Scientist: The target is a RidA family protein from Actinomycetes: MAAQLTLSLDNLEAVLGEAGMSLANLVRLNVYTTDVDRLFEHYGVLASRLGADGVAPSTTMLGVTRLAIPTLMVELEGTAVA

The starting minibinder is: MSRAERRWRRFLRRVRALHEERGGTLRPLVERIAADDDEPVYRVRVDGADTPEARGPLWVADEEYERVLAR

The predicted pose of the binder on its target:
């Protein structure tokens, strides 16, 4: 769980970086997970990464039965404004 | 062509390059929500898959028809 969360955040940051943005440009974040309780144990990682540059996005966390790839435990959807 | 469209086209090229650089495992879904010249709004969906099972083609949606990608 923690490794996928960290990599998902790194991937989100990398893609936003290609737009000249960072995680600080996020105004909305959706978190989809197969295990909310396990993901919530890592909430400090999420909060630290999202709030590091001053403004945390409005965040929704939802539990889902499964993600498209069976081994995935987390997927992120961010909305960013330049 | 507007600044918003030039910025969006540049972003799409960069996302495609990033996808190729990562061997096809980083497959973001990207979407332009608003094409404002000053404050464009983008949506990005990603996961943390880093295995060969995550490899695949890149598909990018453009709400302003496909003229940006067709040129």
């Amino acid at each position: 769980m923690a490794a996928q969360l960290t990599l998902s955040l790194d991937n989100l940051e990398a893609v936003l970086g290609e737009a000249g943005m960072s995680l600080a440009n996020l105004v909305r974040l959706n978190v989809y997970t197969t295990d909310v309780d396990r993901l919530f144990e890592h909430y400090g990682v999420l909060a630290s990464r999202l709030g590091a540059d001053g403004v945390a996005p409005s965040t929704t966390m939802l539990g889902v039965t499964r993600l498209a790839i069976p081994t995935l435990m987390v997927e992120l959807e961010g909305t960013a404004v330049a | 062509m507007s600044r918003a469209e030039r910025r969006w086209r540049r972003f799409l090229r960069r996302v495609r390059a990033l996808h190729e650089e990562r061997g096809g495992t980083l497959r973001p879904l990207v979407e332009r929500i608003a094409a404002d010249d000053d404050e464009p709004v983008y949506r990005v969906r990603v996961d943390g898959a880093d295995t060969p099972e995550a490899r695949g083609p890149l598909w990018v949606a453009d709400e302003e028809y496909e003229r940006v990608l067709a040129r």

All structures and changes in binding here are computed, and none is confirmed by measurement.

Is the P40→A mutant predicted to bind worse than the starting design?

Colleague: No, better, and it becomes the baseline. Position 40, in the binder's second strand, keeps its backbone hydrogen bond with target A82 but loses the proline ring's contact there. Binder R7 gains a hydrogen bond to A82's backbone, and binder E39 meets target V81. Removing the rigid ring may let these neighbors settle.

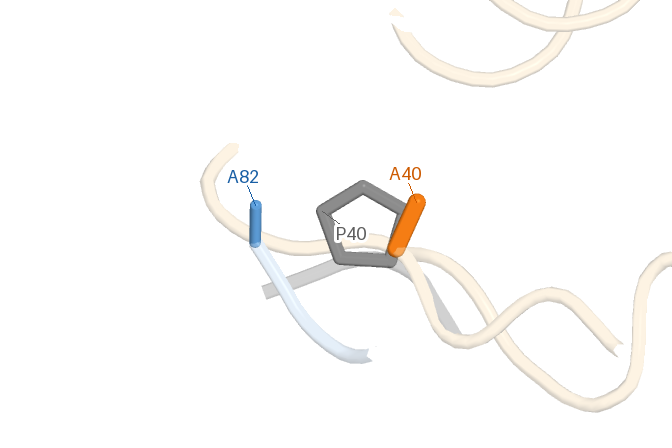
P40→A beside target A82, with the old side chain gray, the new one orange and target residues blue. In every panel, a dashed line is a polar contact in that particular model; a bond that most other predictions lack is treated as absent in the text.

Scientist: Up, down, or flat: how does P28→F/A40→P/E53→D/A54→D affect predicted binding?

Colleague: Down, so the baseline stays. Proline returns to 40, and the new binder R7 and E39 contacts vanish, which suggests the reversal contributes. In the binder's loops, F28 touches target V15 as proline did, while neither aspartate holds a contact. New contacts from binder V15 to target E18 and binder R27 to target I69 apparently don't compensate.

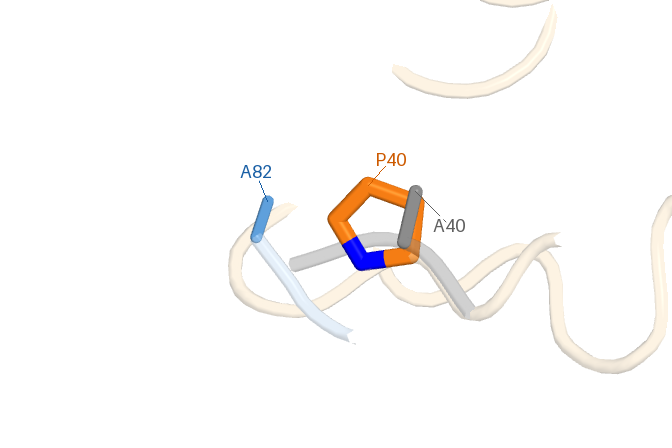
A40→P beside target A82.

Scientist: Is binding lost with D36→T/A54→D in the model?

Colleague: No, it's about the same, and neither replacement is kept. Position 36, in the binder's first strand, has no lasting target contact either way. Loop residue 54 goes from grazing target I69 to resting against it, with no evident benefit.

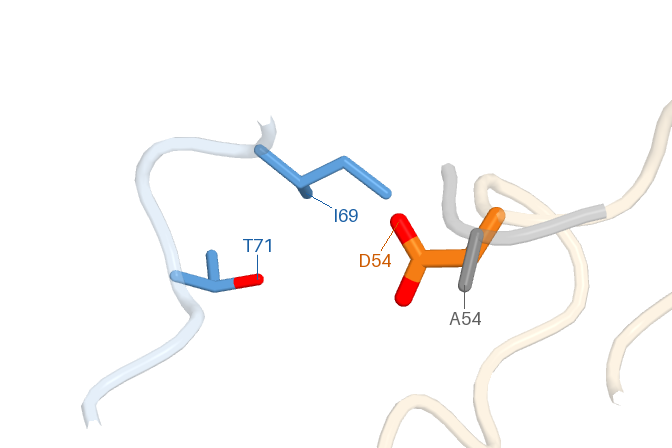
A54→D near target I69 and T71.

Scientist: Is R22→N/V46→H expected to bind worse than the baseline?

Colleague: Yes, worse, so it's dropped. Binder V46, in the second strand, lies against N11 and L12 of the target helix. Histidine keeps the backbone bond to target L76 but loses L12, plausibly because a polar ring suits that hydrophobic spot poorly. Binder helix residue 22 also gives up its faint contact with target N11 and A14, and binder L26 leaves N11, though binder R43 gains a hydrogen bond to target T79.

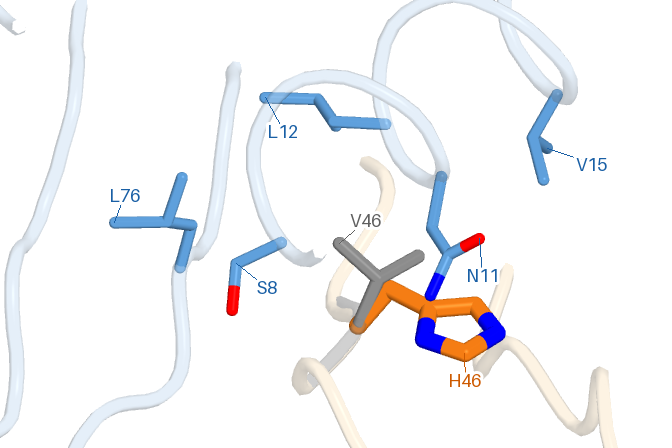
V46→H among target N11, L12 and L76.

Scientist: Which way does predicted binding go with R27→Y/P28→Q?

Colleague: Down, and the baseline holds. Binder P28 rests on V15 of the target helix, and glutamine loses that contact. Tyrosine likewise loses R27's slight touch on target I69. Giving up a nonpolar contact with the helix is a possible cause, but the replacements aren't separated.

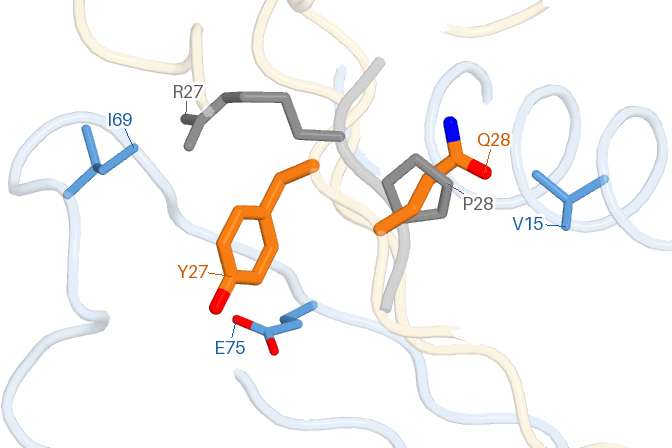
R27→Y/P28→Q with target V15, I69 and E75.

Scientist: Does the model lose binding with R14→Y/R22→M/R43→K/D47→Y?

Colleague: Yes, it declines sharply, and the mutant is discarded. The complex can't be modelled reliably, so only the old contacts offer clues. Binder R14 forms a salt bridge with target E18, which tyrosine cannot reproduce. Binder R43 lies against target E77, and D47 touches target L72 and makes a backbone hydrogen bond to N11. Binder R22 is marginal. No single replacement can be blamed.

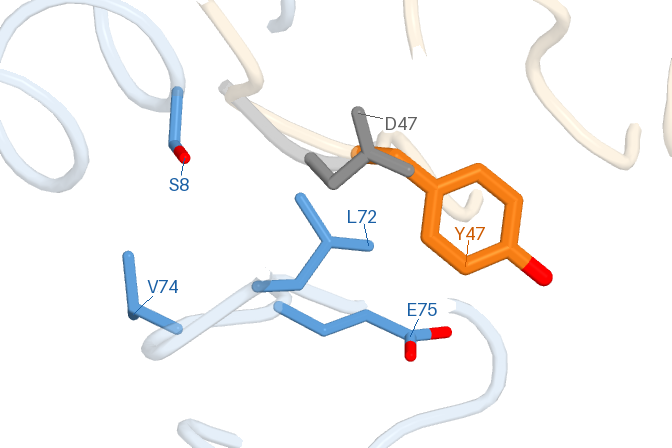
D47→Y near target S8, L72, V74 and E75.

Scientist: Is P28→V/A49→S a worse binder in the prediction?

Colleague: No, they're comparable, and the baseline is unchanged. Valine, compact and nonpolar like proline, preserves the contact with target V15. Binder loop residue 49 trades light touches on target L7, I69 and L72 for firmer contact with L72 alone.

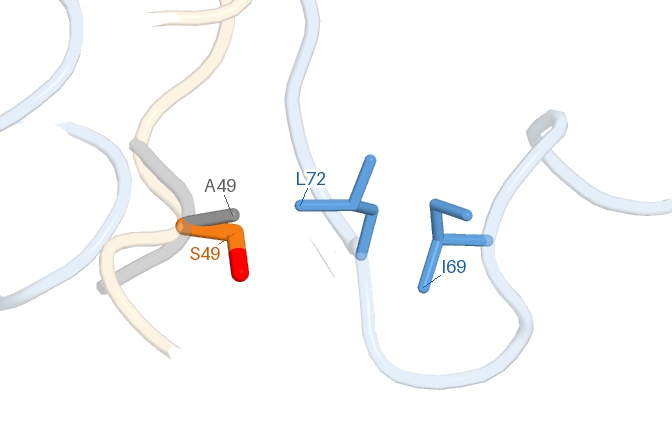
A49→S near target I69 and L72.

Scientist: Up, down, or flat for R7→K/F11→L/G48→P/D50→Y, as computed?

Colleague: Far down, so nothing carries forward. In the binder helix, lysine loses R7's hydrogen bond to target A82, and leucine keeps target E18 and A19 but misses V15. In the loop, G48's backbone hydrogen bond to target S8 disappears as proline meets L72; proline has no amide hydrogen and restricts the turn. Binder Y50 only skims the target helix, and Y42 loses target A19. The damage may well be cumulative.

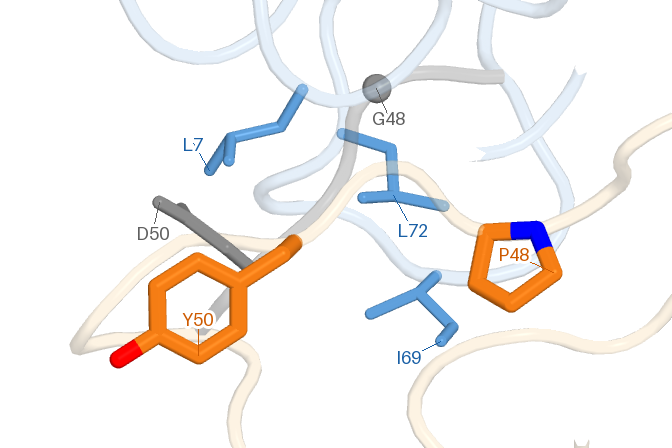
G48→P/D50→Y near target L7, I69 and L72, with the old binder laid onto the new pose.

Scientist: Is predicted binding lost with V44→I/Y65→G?

Colleague: No, it's gained, and this is the new baseline. Binder strand residue 44 bonds through its backbone to target G78 and points its side chain at L12 and V15. Isoleucine keeps all that and also reaches target L16, perhaps filling the hydrophobic space better. Binder D47 also comes against target E75. Loop position 65 holds no target contact before or after, but an indirect effect can't be excluded.

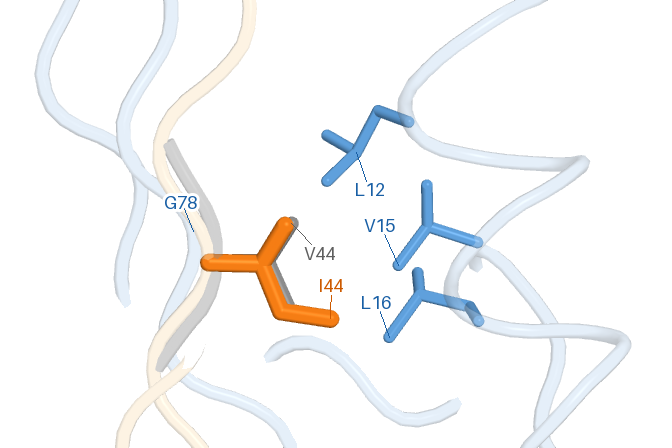
V44→I among target L12, V15, L16 and G78.

Scientist: Does V46→Q/D50→L come out worse than that baseline?

Colleague: Yes, its predicted binding is weaker, and it isn't kept. Like histidine, glutamine at 46 retains target N11 and the L76 backbone bond but loses L12. Binder L50 sits more firmly on target L7 than aspartate did, evidently without making up the difference. I'd infer that 46 prefers a hydrophobic side chain.

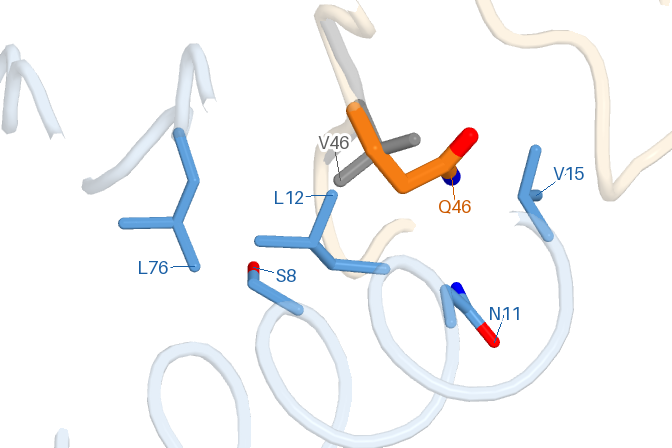
V46→Q among target N11, L12 and L76.

Scientist: What is the predicted direction for L26→D/V30→A/V41→T/D50→N?

Colleague: Steeply down, with no dependable bound structure, so the baseline remains. Binder L26 covers target N11 and V15, and aspartate would put a charge on that partly nonpolar patch. Threonine adds polarity where binder V41 meets target V81. Binder V30 and D50 only brush target V15 and L7, respectively. Lost hydrophobic contact is a reasonable guess, though folding could suffer too.

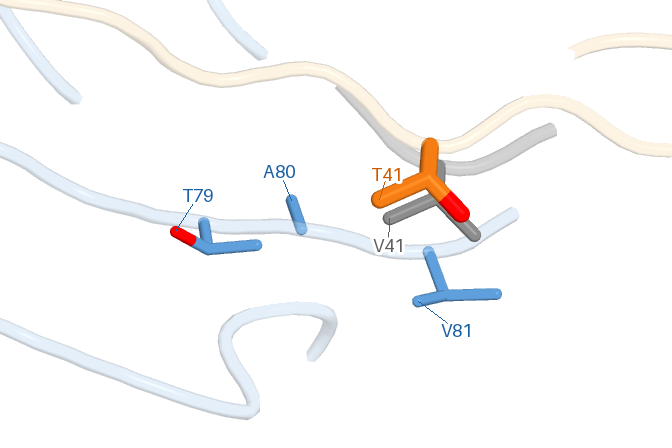
V41→T beside target T79, A80 and V81.

Scientist: Is binding expected to be lost with V15→L/E21→R/I44→V/T51→D?

Colleague: No, it's gained, and the whole set enters the baseline. Binder helix residue 21, previously out of contact, now forms a salt bridge with target E18, which binder L18 also touches. Binder residue 15 still only grazes the target helix, and 51 stays clear. Valine at 44 gives up target L16, and binder F11 leaves target V15. The charge reversal is an attractive explanation, but it isn't isolated. Reaching L16 is apparently dispensable.

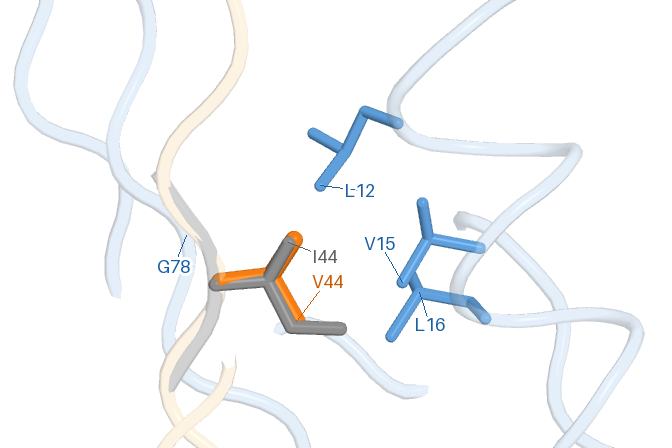
I44→V among target L12, V15, L16 and G78.

Scientist: Is L15→E/Y42→A predicted to be worse than the baseline?

Colleague: Yes, much worse, and it's set aside without a trustworthy model of the complex. Binder Y42, in the second strand, lays its ring against target A19 and M21 while its backbone bonds to A80. Alanine removes that ring. Glutamate at binder 15 also puts a negative charge near target E18, so either could be responsible.

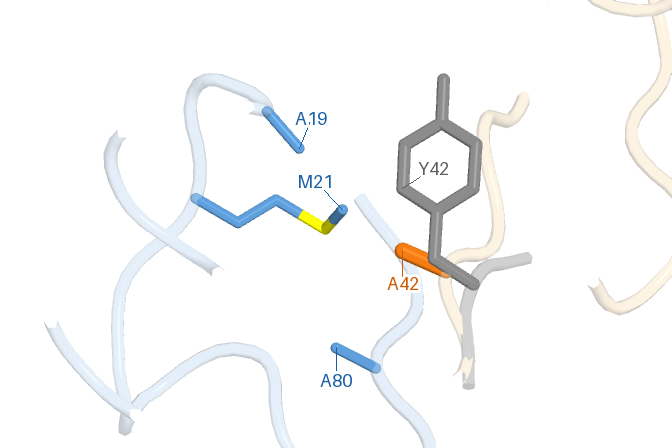
Y42→A with target A19, M21 and A80.

Scientist: Up, down, or flat for D50→Q?

Colleague: Flat in the prediction, so aspartate stays. This binder loop residue goes from brushing target L7 to contacting Q4, near the start of the target helix. Neither that contact nor the charge seems to matter much.

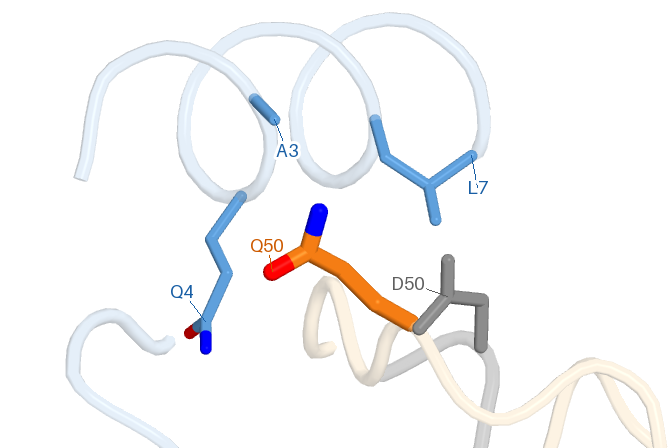
D50→Q near target A3, Q4 and L7.

Scientist: Is modelled binding lost with V46→A/D50→E?

Colleague: Yes, it declines, and the baseline stands. Alanine still touches target N11 and L12 and keeps the L76 backbone bond, but presumably fills less space than valine. Binder E50 settles against target L7, while binder R7 loses its bond to target A82. With the histidine and glutamine mutants, this suggests 46 needs both nonpolar character and enough bulk, although each had a second replacement.

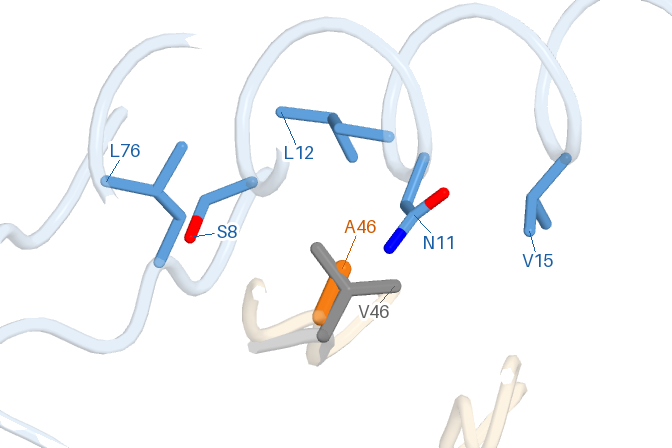
V46→A among target N11, L12 and L76.

Scientist: Is Y42→T/R43→S computed to bind worse?

Colleague: Yes, worse, so neither is adopted. Threonine maintains the backbone bond to target A80 but loses A19 and M21. Serine only skims the target strand where arginine lay against E77. Other contacts shift too, with binder R7 leaving target A82 and binder P28 leaving target V15. Strand pairing alone seems unable to replace the larger side chains.

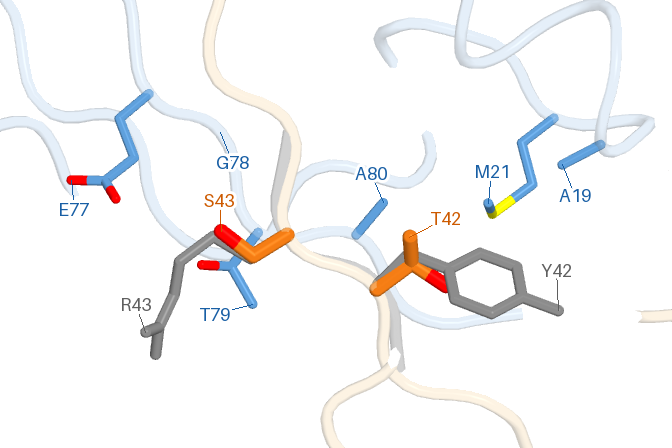
Y42→T/R43→S with target A19, M21, E77 and A80.

Scientist: And the predicted direction with R14→Y/Y42→N?

Colleague: Down by a wide margin, and it's rejected; no binding arrangement emerges with confidence. Tyrosine at binder 14 cannot make the salt bridge to target E18, and small, polar asparagine is an unlikely substitute for the ring against target A19 and M21. Both positions recur in weaker mutants, but neither is changed alone.

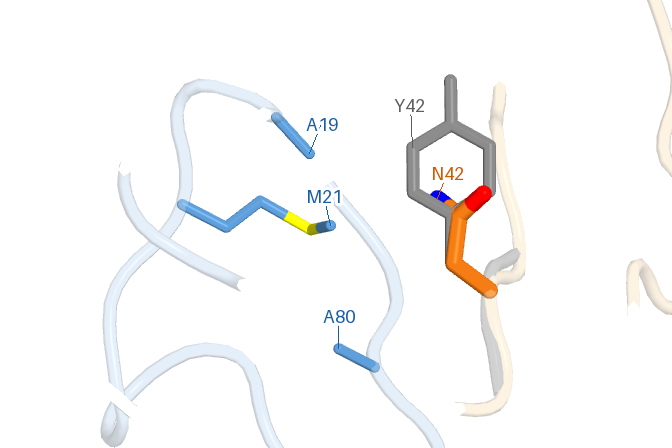
Y42→N with target A19, M21 and A80.

Scientist: Which design is best overall?

Colleague: The baseline carrying V15→L/E21→R/P40→A/T51→D/Y65→G, with valine restored at 44. It has a confidently modelled interface and is predicted to bind far better than the start: MSRAERRWRRFLRRLRALHERRGGTLRPLVERIAADDDEAVYRVRVDGADDPEARGPLWVADEEGERVLAR

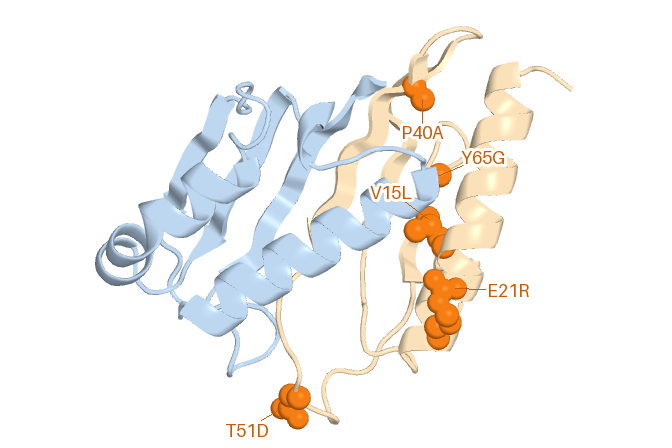
The final complex, with the target pale blue, the binder pale orange and side chains that differ from the start as orange spheres.

Scientist: What does this target want from a binder?

Colleague: The predictions favor a strand whose positions 40, 42, 44 and 46 pair through the backbone with target A82, A80, G78 and L76. Alanine is preferred to proline at 40. The rest of that preference is inferred mostly from combined replacements: a large aromatic at 42 for target A19 and M21, valine or isoleucine at 44, and valine at 46 for target L12. Nonpolar binder L26 and proline or valine at 28 cover target V15, while binder V41 meets target V81.

On the binder helix, the favored design has arginines at 14 and 21 pairing with target E18, F11 against target A19, and R7 reaching target A82's backbone. Binder position 50 accepts aspartate or glutamine. The predictions argue against small or polar replacements at 42 and 46, and suggest caution about removing the charge at 14, adding negative charge at 15 or 26, or putting proline at 48.